Nanobody replacements at a loop and helix surface of ester cyclase

The nanobody covered a largely nonpolar surface of ester cyclase, where loops rich in proline and glycine lay beside helices bearing methionines. All structures here were predicted, and every binding outcome was computed from those models rather than measured.

Target sequence: MSEDNKTSMQRLYQEVIGEGRIELIDELVSPGFVEHEAAPGLEPNRDGVKQFFGMFRAAAPDLTATVEDLIAEGDRVVARVWFSGTQTGELFGLPATGKQFRFQAIDILRFEEGLAVEHWGVTDMAGLMGQLGAPAPETAGTA

Starting nanobody: DVQLQASGGGSVQAGGSLRLSCVASQNISDLLFMGWYRQVPGSQRERVALIVMDYPFLAGSVEGRFTISRDNAKNSIYLQMNNLKPEDSAVYYCRAAARGDYWGQGTQVTVSS

Computed backbone of the complex, before any changes:
Amino acid sequence: MSEDNKTSMQRLYQEVIGEGRIELIDELVSPGFVEHEAAPGLEPNRDGVKQFFGMFRAAAPDLTATVEDLIAEGDRVVARVWFSGTQTGELFGLPATGKQFRFQAIDILRFEEGLAVEHWGVTDMAGLMGQLGAPAPETAGTA
Amino acid sequence: DVQLQASGGGSVQAGGSLRLSCVASQNISDLLFMGWYRQVPGSQRERVALIVMDYPFLAGSVEGRFTISRDNAKNSIYLQMNNLKPEDSAVYYCRAAARGDYWGQGTQVTVSS
Repeated sequence: MSEDNKTSMQRLYQEVIGEGRIELIDELVSPGFVEHEAAPGLEPNRDGVKQFFGMFRAAAPDLTATVEDLIAEGDRVVARVWFSGTQTGELFGLPATGKQFRFQAIDILRFEEGLAVEHWGVTDMAGLMGQLGAPAPETAGTA
Repeated sequence: DVQLQASGGGSVQAGGSLRLSCVASQNISDLLFMGWYRQVPGSQRERVALIVMDYPFLAGSVEGRFTISRDNAKNSIYLQMNNLKPEDSAVYYCRAAARGDYWGQGTQVTVSS
């Protein structure tokens, strides 16, 4: 069960995210899935996850995920992962910049009966946005 | 459905300043992004500035002269336009996106030399 759950999480990173097989989300993720790290404006559910990665893959078709740590305990799997790619399409309104990016995330999935049912995560969004051209947060540092 | 109301356009001389405002009908922290676009007749709309999850992005042509900001309490974003040039003359549009893509009415900015 823990090994099956780790394999399922690896398939989400490799096949769904890295290979763009968004349809596999229906095989790996429960219809009742709850997302606790949903992007603003997206549904905190399985459909929202499909939309998010569909948009991201369209903007960066070379998107890859490199799993650095994968730890299972009980019904949960924790991954430390690096995402990398090149922004060759529009992403969240940002024009195609041609810039390469690389950012880390920590993801926690809870599984029930072999399906992912909940996700929590922390993503280095500041790193990503800075690499895509957001100005340095000097004003945030002086407040 | 997100309704957007843009205001603050007008006529100024080159070197002048204007501040555009855009008020949204829903909580802007629930939107994927908001921003300002501009269009000159016969041209495509060009992106001027965006706020994506509180991170501002400016087009190269306005960097250093324009600033985009957001006020969640007022459900608004702003475009502060300083050192305006005749080539900044355009209709300016506010945009927001979530599951849908929403545009406000344009507001005219005219910069005379």

Residues are numbered sequentially along each chain, not by an antibody scheme. At the start, the binder's CDR1 loop met target Gly41, Phe92 and Gly93, while CDR2 spread across target Phe92, Leu94, Met125, Met129 and the loop around Ala134. CDR3 reached target Glu43. Each candidate was made from the current lead, initially the starting nanobody, and compared with it.

1. A97F replaced CDR3 Ala97, which had no consistent contact with the target. The candidate was predicted to bind better and became the current lead. Phe97 rested against target Met55, and new hydrogen bonds ran from the binder's backbone at Leu32 to target Pro40, and at Arg99 to target Gly41 and Gln51. The ring probably reached a nonpolar patch too distant for alanine and helped seat the neighbouring loops.

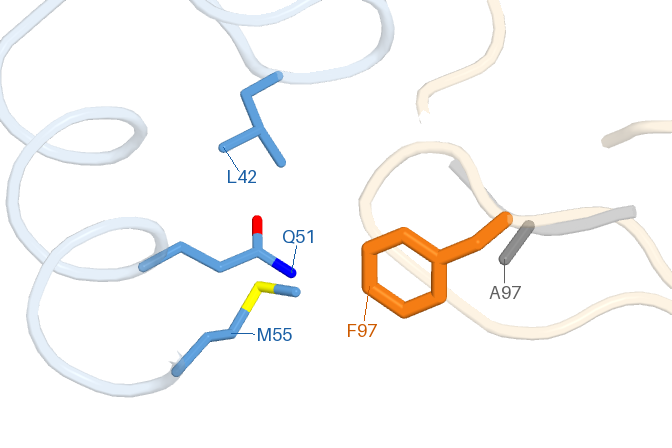
A97F is shown with the old side chain in gray, the new one in orange, and target Leu42, Gln51 and Met55 in blue. Here and below, any dashes link polar atoms that lie close in one sampled model; the description keeps to bonds found in a majority of the models.

2. L32Y changed CDR1 Leu32, which lay against target Pro40 and Phe92 and shared a backbone hydrogen bond with that proline. Binding was predicted to be far weaker. The nanobody could not be placed reliably on the target, which suggested that tyrosine was too bulky for the space between these target loops.

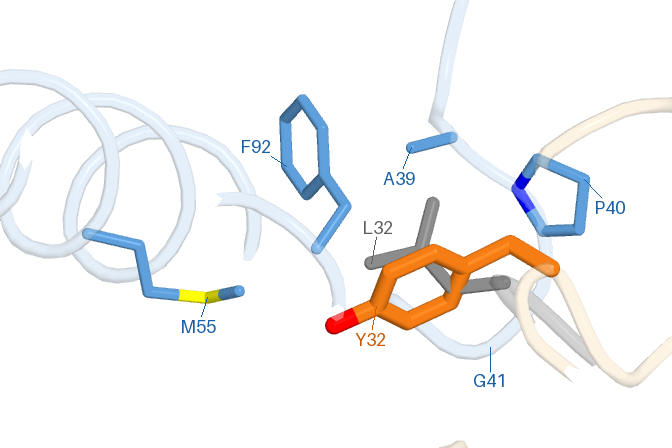
L32Y is shown with target Pro40, Gly41, Met55 and Phe92.

3. F97H put histidine in place of binder Phe97, the ring touching target Met55. This candidate underperformed in silico. His97 held no lasting contact, and the backbone bond from binder Leu32 to target Pro40 was lost, as were the links from binder Arg99 to target Gly41 and binder Arg95 to target Glu90. A smaller, more polar ring was probably a poorer partner for methionine.

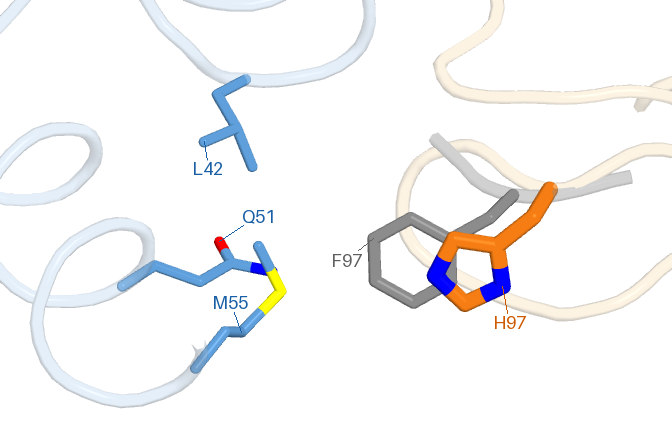
F97H is shown beside target Leu42, Gln51 and Met55.

4. L50R introduced a positive charge at CDR2 Leu50, which sat against target Gly93 and Leu94. The candidate was predicted to bind much worse, and its position on the target became uncertain. A long, charged side chain may have been hard to accommodate against this nonpolar stretch of loop.

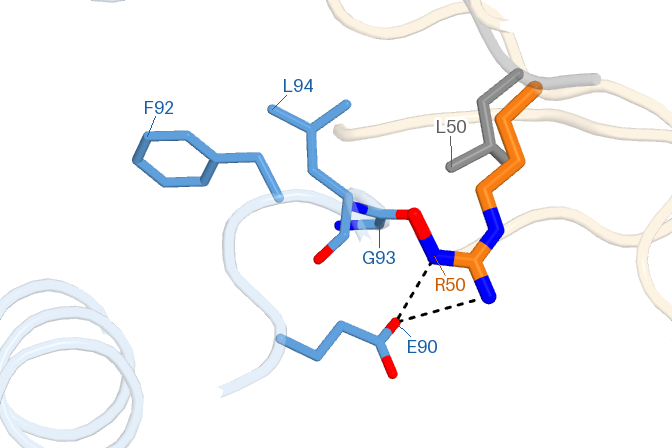
L50R is shown with target Glu90, Phe92, Gly93 and Leu94.

5. F57I exchanged the ring of CDR2 Phe57, which contacted target Leu94, Met129, Gly133 and Ala134, for a branched side chain. It was predicted to diminish binding sharply. Ile57 retained only Leu94 and Ala134, and binder Tyr55 lost its own contact with target Ala134. Isoleucine apparently gave up part of the ring's coverage and supplied nothing in return.

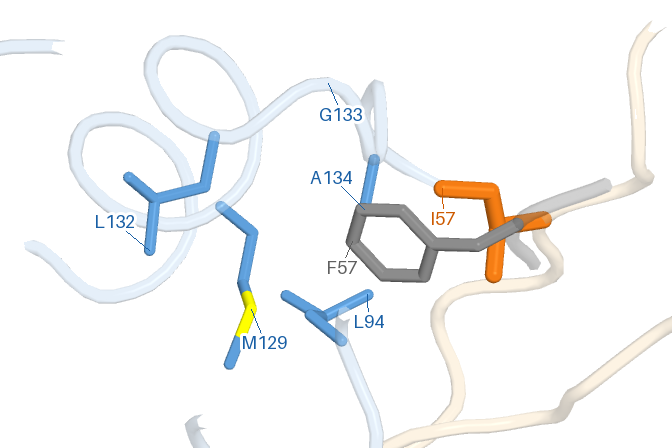
F57I is shown among target Leu94, Met129, Gly133 and Ala134.

6. L31D placed an acid at CDR1 Leu31, which only grazed target Pro40 and Gly41. Predicted binding was about the same, and the replacement was not kept. Asp31 stayed just as peripheral, although some contacts shifted elsewhere. The side chain probably faced mostly solvent, where a charge costs little.

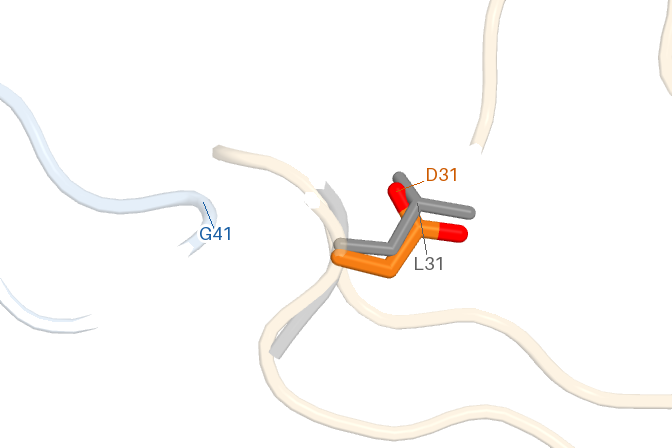
L31D is shown near target Gly41.

7. D30N removed the charge from CDR1 Asp30, whose backbone was hydrogen-bonded to that of target Gly41. The candidate roughly matched the current lead in silico and was not adopted. Asn30 made the same bond, which likely explained the tolerance, since a bond between backbones need not depend on side-chain charge.

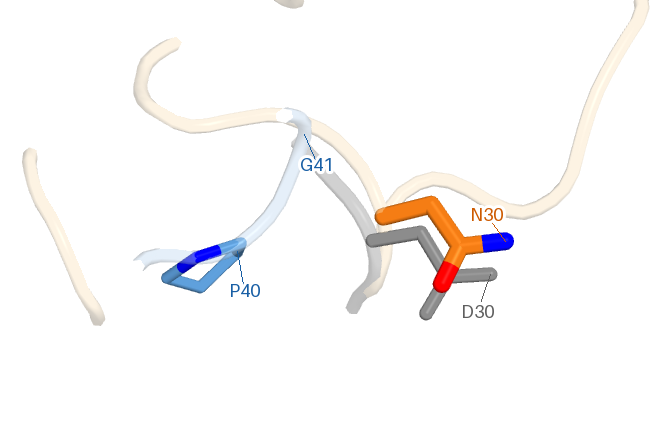
D30N is shown beside target Pro40 and Gly41.

8. A98Q lengthened CDR3 Ala98, which rested on target Gly41. The candidate was predicted to bind far more weakly. No dependable arrangement of the complex emerged. Glycine lets a partner approach very closely, so there may have been room for a methyl group but not for glutamine.

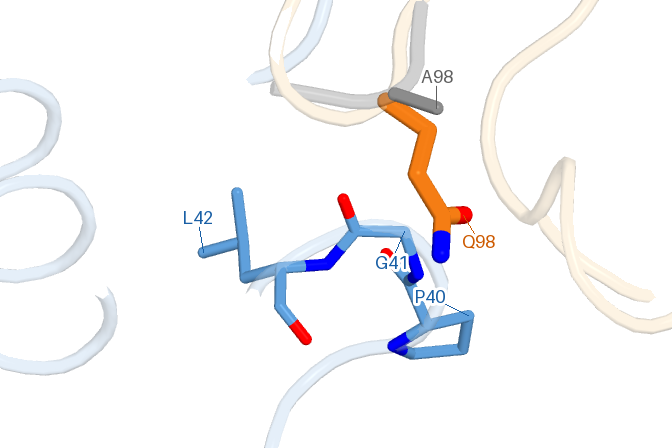
A98Q is laid onto the earlier design's pose, with target Pro40, Gly41 and Leu42.

9. F97V substituted valine for binder Phe97, the partner of target Met55. It underperformed by a wide margin in silico. Val97 found no stable contact and binder Arg99 lost its hydrogen bond to target Gln51, although binder Leu32 now touched Met55. Together with histidine, this suggested that the position needed both reach and nonpolar character.

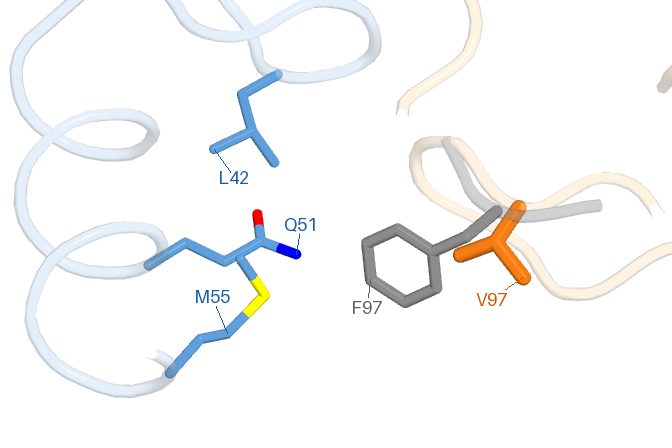
F97V is shown with target Leu42, Gln51 and Met55.

10. L32I swapped binder Leu32, lying against target Pro40 and Phe92, for its isomer. The candidate was predicted to bind much worse. Ile32 kept the backbone bond and the Phe92 contact but leaned on target Leu42 instead of Pro40, and binder Arg99 lost its bond to target Gln51. Branching closer to the backbone probably spoiled a fit that depended on shape.

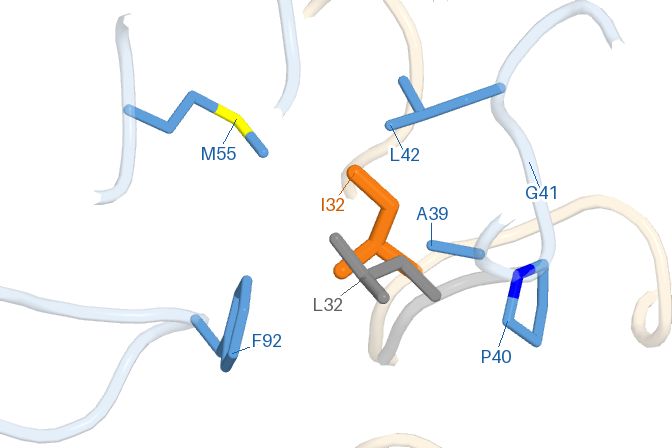
L32I is shown among target Pro40, Leu42, Met55 and Phe92.

11. F57S put a small polar residue at binder Phe57, whose ring spanned target Leu94, Met129, Gly133 and Ala134. It was predicted to boost binding, and the candidate became the current lead, with A97F retained. Ser57 hydrogen-bonded to the backbone of Gly133 and still touched Ala134, while binder Tyr55 and Pro56 reached target Ala136 and Pro137, respectively. Unlike isoleucine, serine offered a polar bond in exchange for lost packing, and may have let the target loop settle closer.

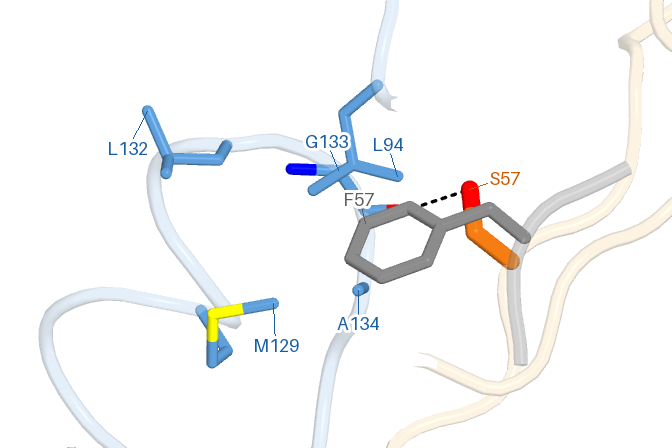
F57S is shown with target Leu94, Met129, Gly133 and Ala134.

12. L31F enlarged binder Leu31, which now only brushed target Pro40. Predicted binding was essentially unchanged, and leucine stayed. Phe31 made the same glancing contact. With both an acid and an aromatic ring tolerated, this position appeared to contribute little.

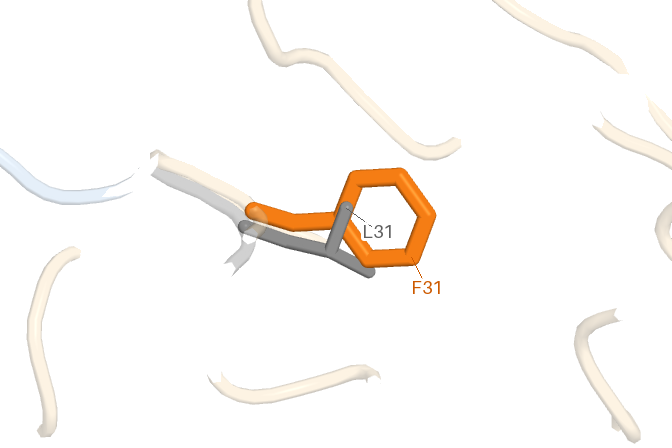
L31F is shown with no target residue close enough to be drawn.

13. R95T replaced CDR3 Arg95, which formed a salt bridge with target Glu90. The candidate was predicted to bind more weakly. Thr95 had no persistent partner, and binder Leu50 slipped off target Leu94. Losing the charge pair was the likely cause, as threonine is both short and neutral.

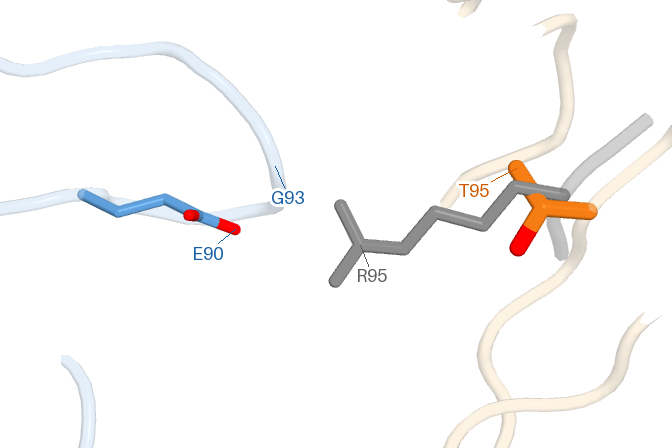
R95T is shown with target Glu90 and Gly93.

14. F33L removed the ring of CDR1 Phe33, which lay over target Phe92 and Gly93. The candidate underperformed heavily in silico, with no trustworthy model of the complex. A flat aromatic face probably covered the exposed glycine backbone and the adjacent phenylalanine in a way that leucine could not.

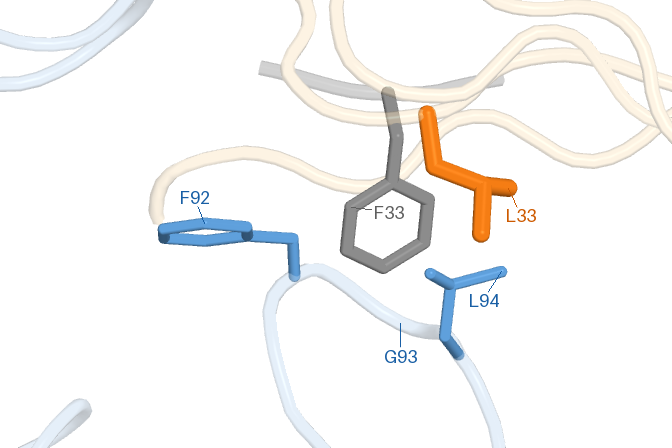
F33L is shown beside target Phe92, Gly93 and Leu94.

15. L32S shortened binder Leu32, the side chain between target Pro40 and Phe92. It was predicted to diminish binding greatly. Ser32 kept the backbone bond and added a hydrogen bond to the backbone of Pro40, but the nonpolar packing vanished. Here a polar bond apparently could not repay the loss of leucine's fit.

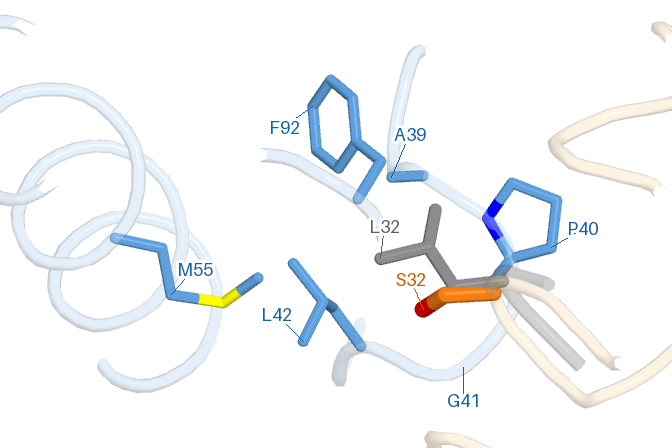
L32S is shown among target Pro40, Gly41, Leu42 and Phe92.

16. L50N set a neutral amide at binder Leu50, next to target Gly93 and Leu94. The candidate was predicted to bind about as well and was not carried forward. Asn50 only skimmed those residues, while binder Met53 regained a contact with target Met125. Leucine's packing therefore seemed dispensable.

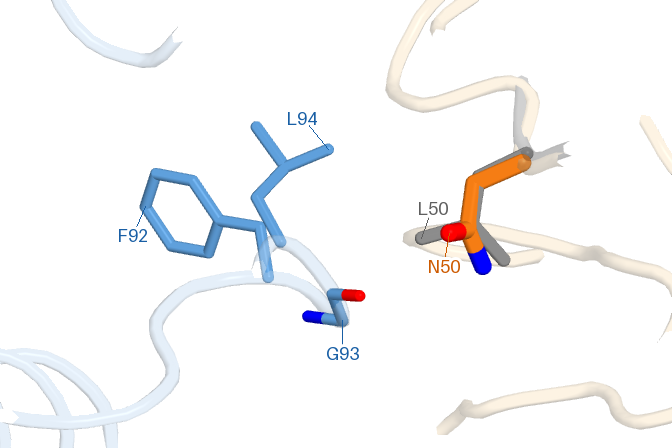
L50N is shown with target Phe92, Gly93 and Leu94.

17. L50D brought a negative charge to the same binder leucine, against target Gly93 and Leu94. Binding was predicted to be far worse, and the nanobody had no well-defined placement. Aspartate is close in size to the tolerated asparagine, and arginine had also fared badly, so the likely problem was burying a charge of either sign.

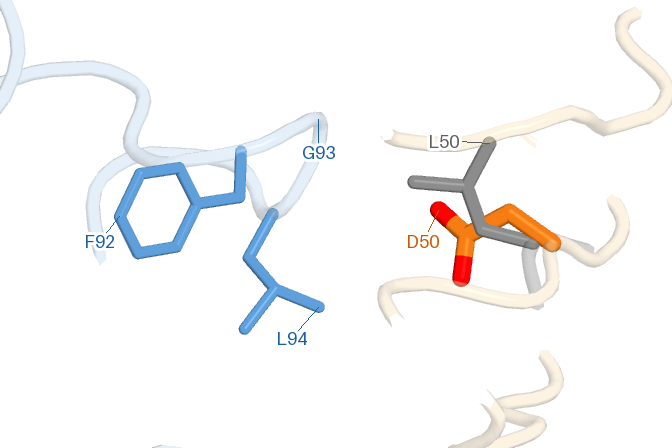
L50D is shown beside target Phe92, Gly93 and Leu94.

18. P56I replaced CDR2 Pro56, which touched target Pro137. The candidate was predicted to bind more tightly and became the current lead. Ile56 made only marginal contact with target Gly133, Ala134 and Pro135, while binder Leu32 and Ala98 stopped packing against target Pro40 and Gly41, respectively. These contacts did not explain the gain, though removing proline may have relaxed the CDR2 backbone.

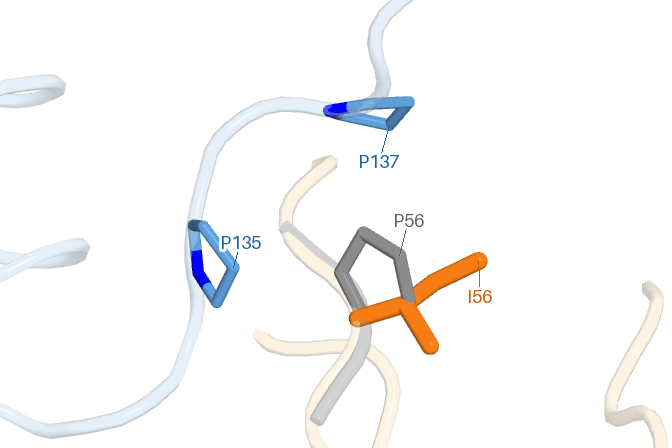
P56I is shown near target Pro135 and Pro137.

The best design overall carried F57S+P56I+A97F. It was predicted to bind far better than the starting nanobody, and its interface was modelled with confidence.

Final nanobody: DVQLQASGGGSVQAGGSLRLSCVASQNISDLLFMGWYRQVPGSQRERVALIVMDYISLAGSVEGRFTISRDNAKNSIYLQMNNLKPEDSAVYYCRAFARGDYWGQGTQVTVSS

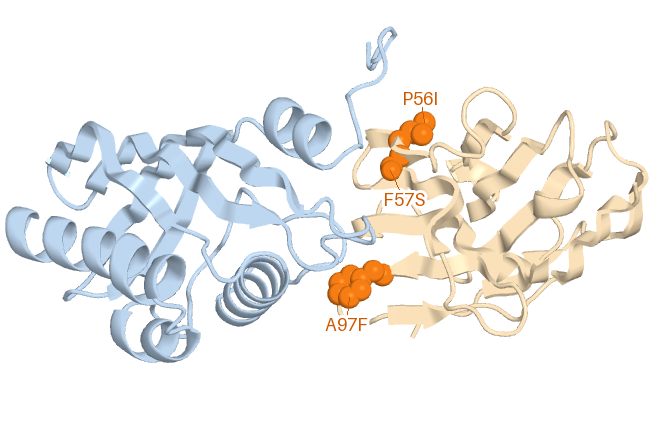
The whole final complex is shown with the target in pale blue, the binder in pale orange, and side chains that differ from the start as orange spheres.

Against this target, the predictions favored a closely fitted nonpolar core: binder Leu32 and Phe33 at target Phe92, and a large nonpolar ring at binder position 97 to reach target Met55. Binder Val52, Met53 and Tyr55 together covered the patch around target Met125 and Met129, but were never varied. Around that core, the models favored binder Arg95 opposite target Glu90, a small hydrogen-bonding serine at binder position 57 for the backbone of target Gly133, and isoleucine over proline at position 56. Backbone bonds from CDR1 and CDR3 held target Pro40 and Gly41.

On the binder, positions 30 and 31 tolerated the replacements tried, and position 50 accepted either leucine or neutral asparagine. The predictions disfavored a charge at 50, glutamine in place of the small Ala98, isoleucine at 57, loss of Arg95, loss of phenylalanine at 33 or 97, and every tested departure from Leu32.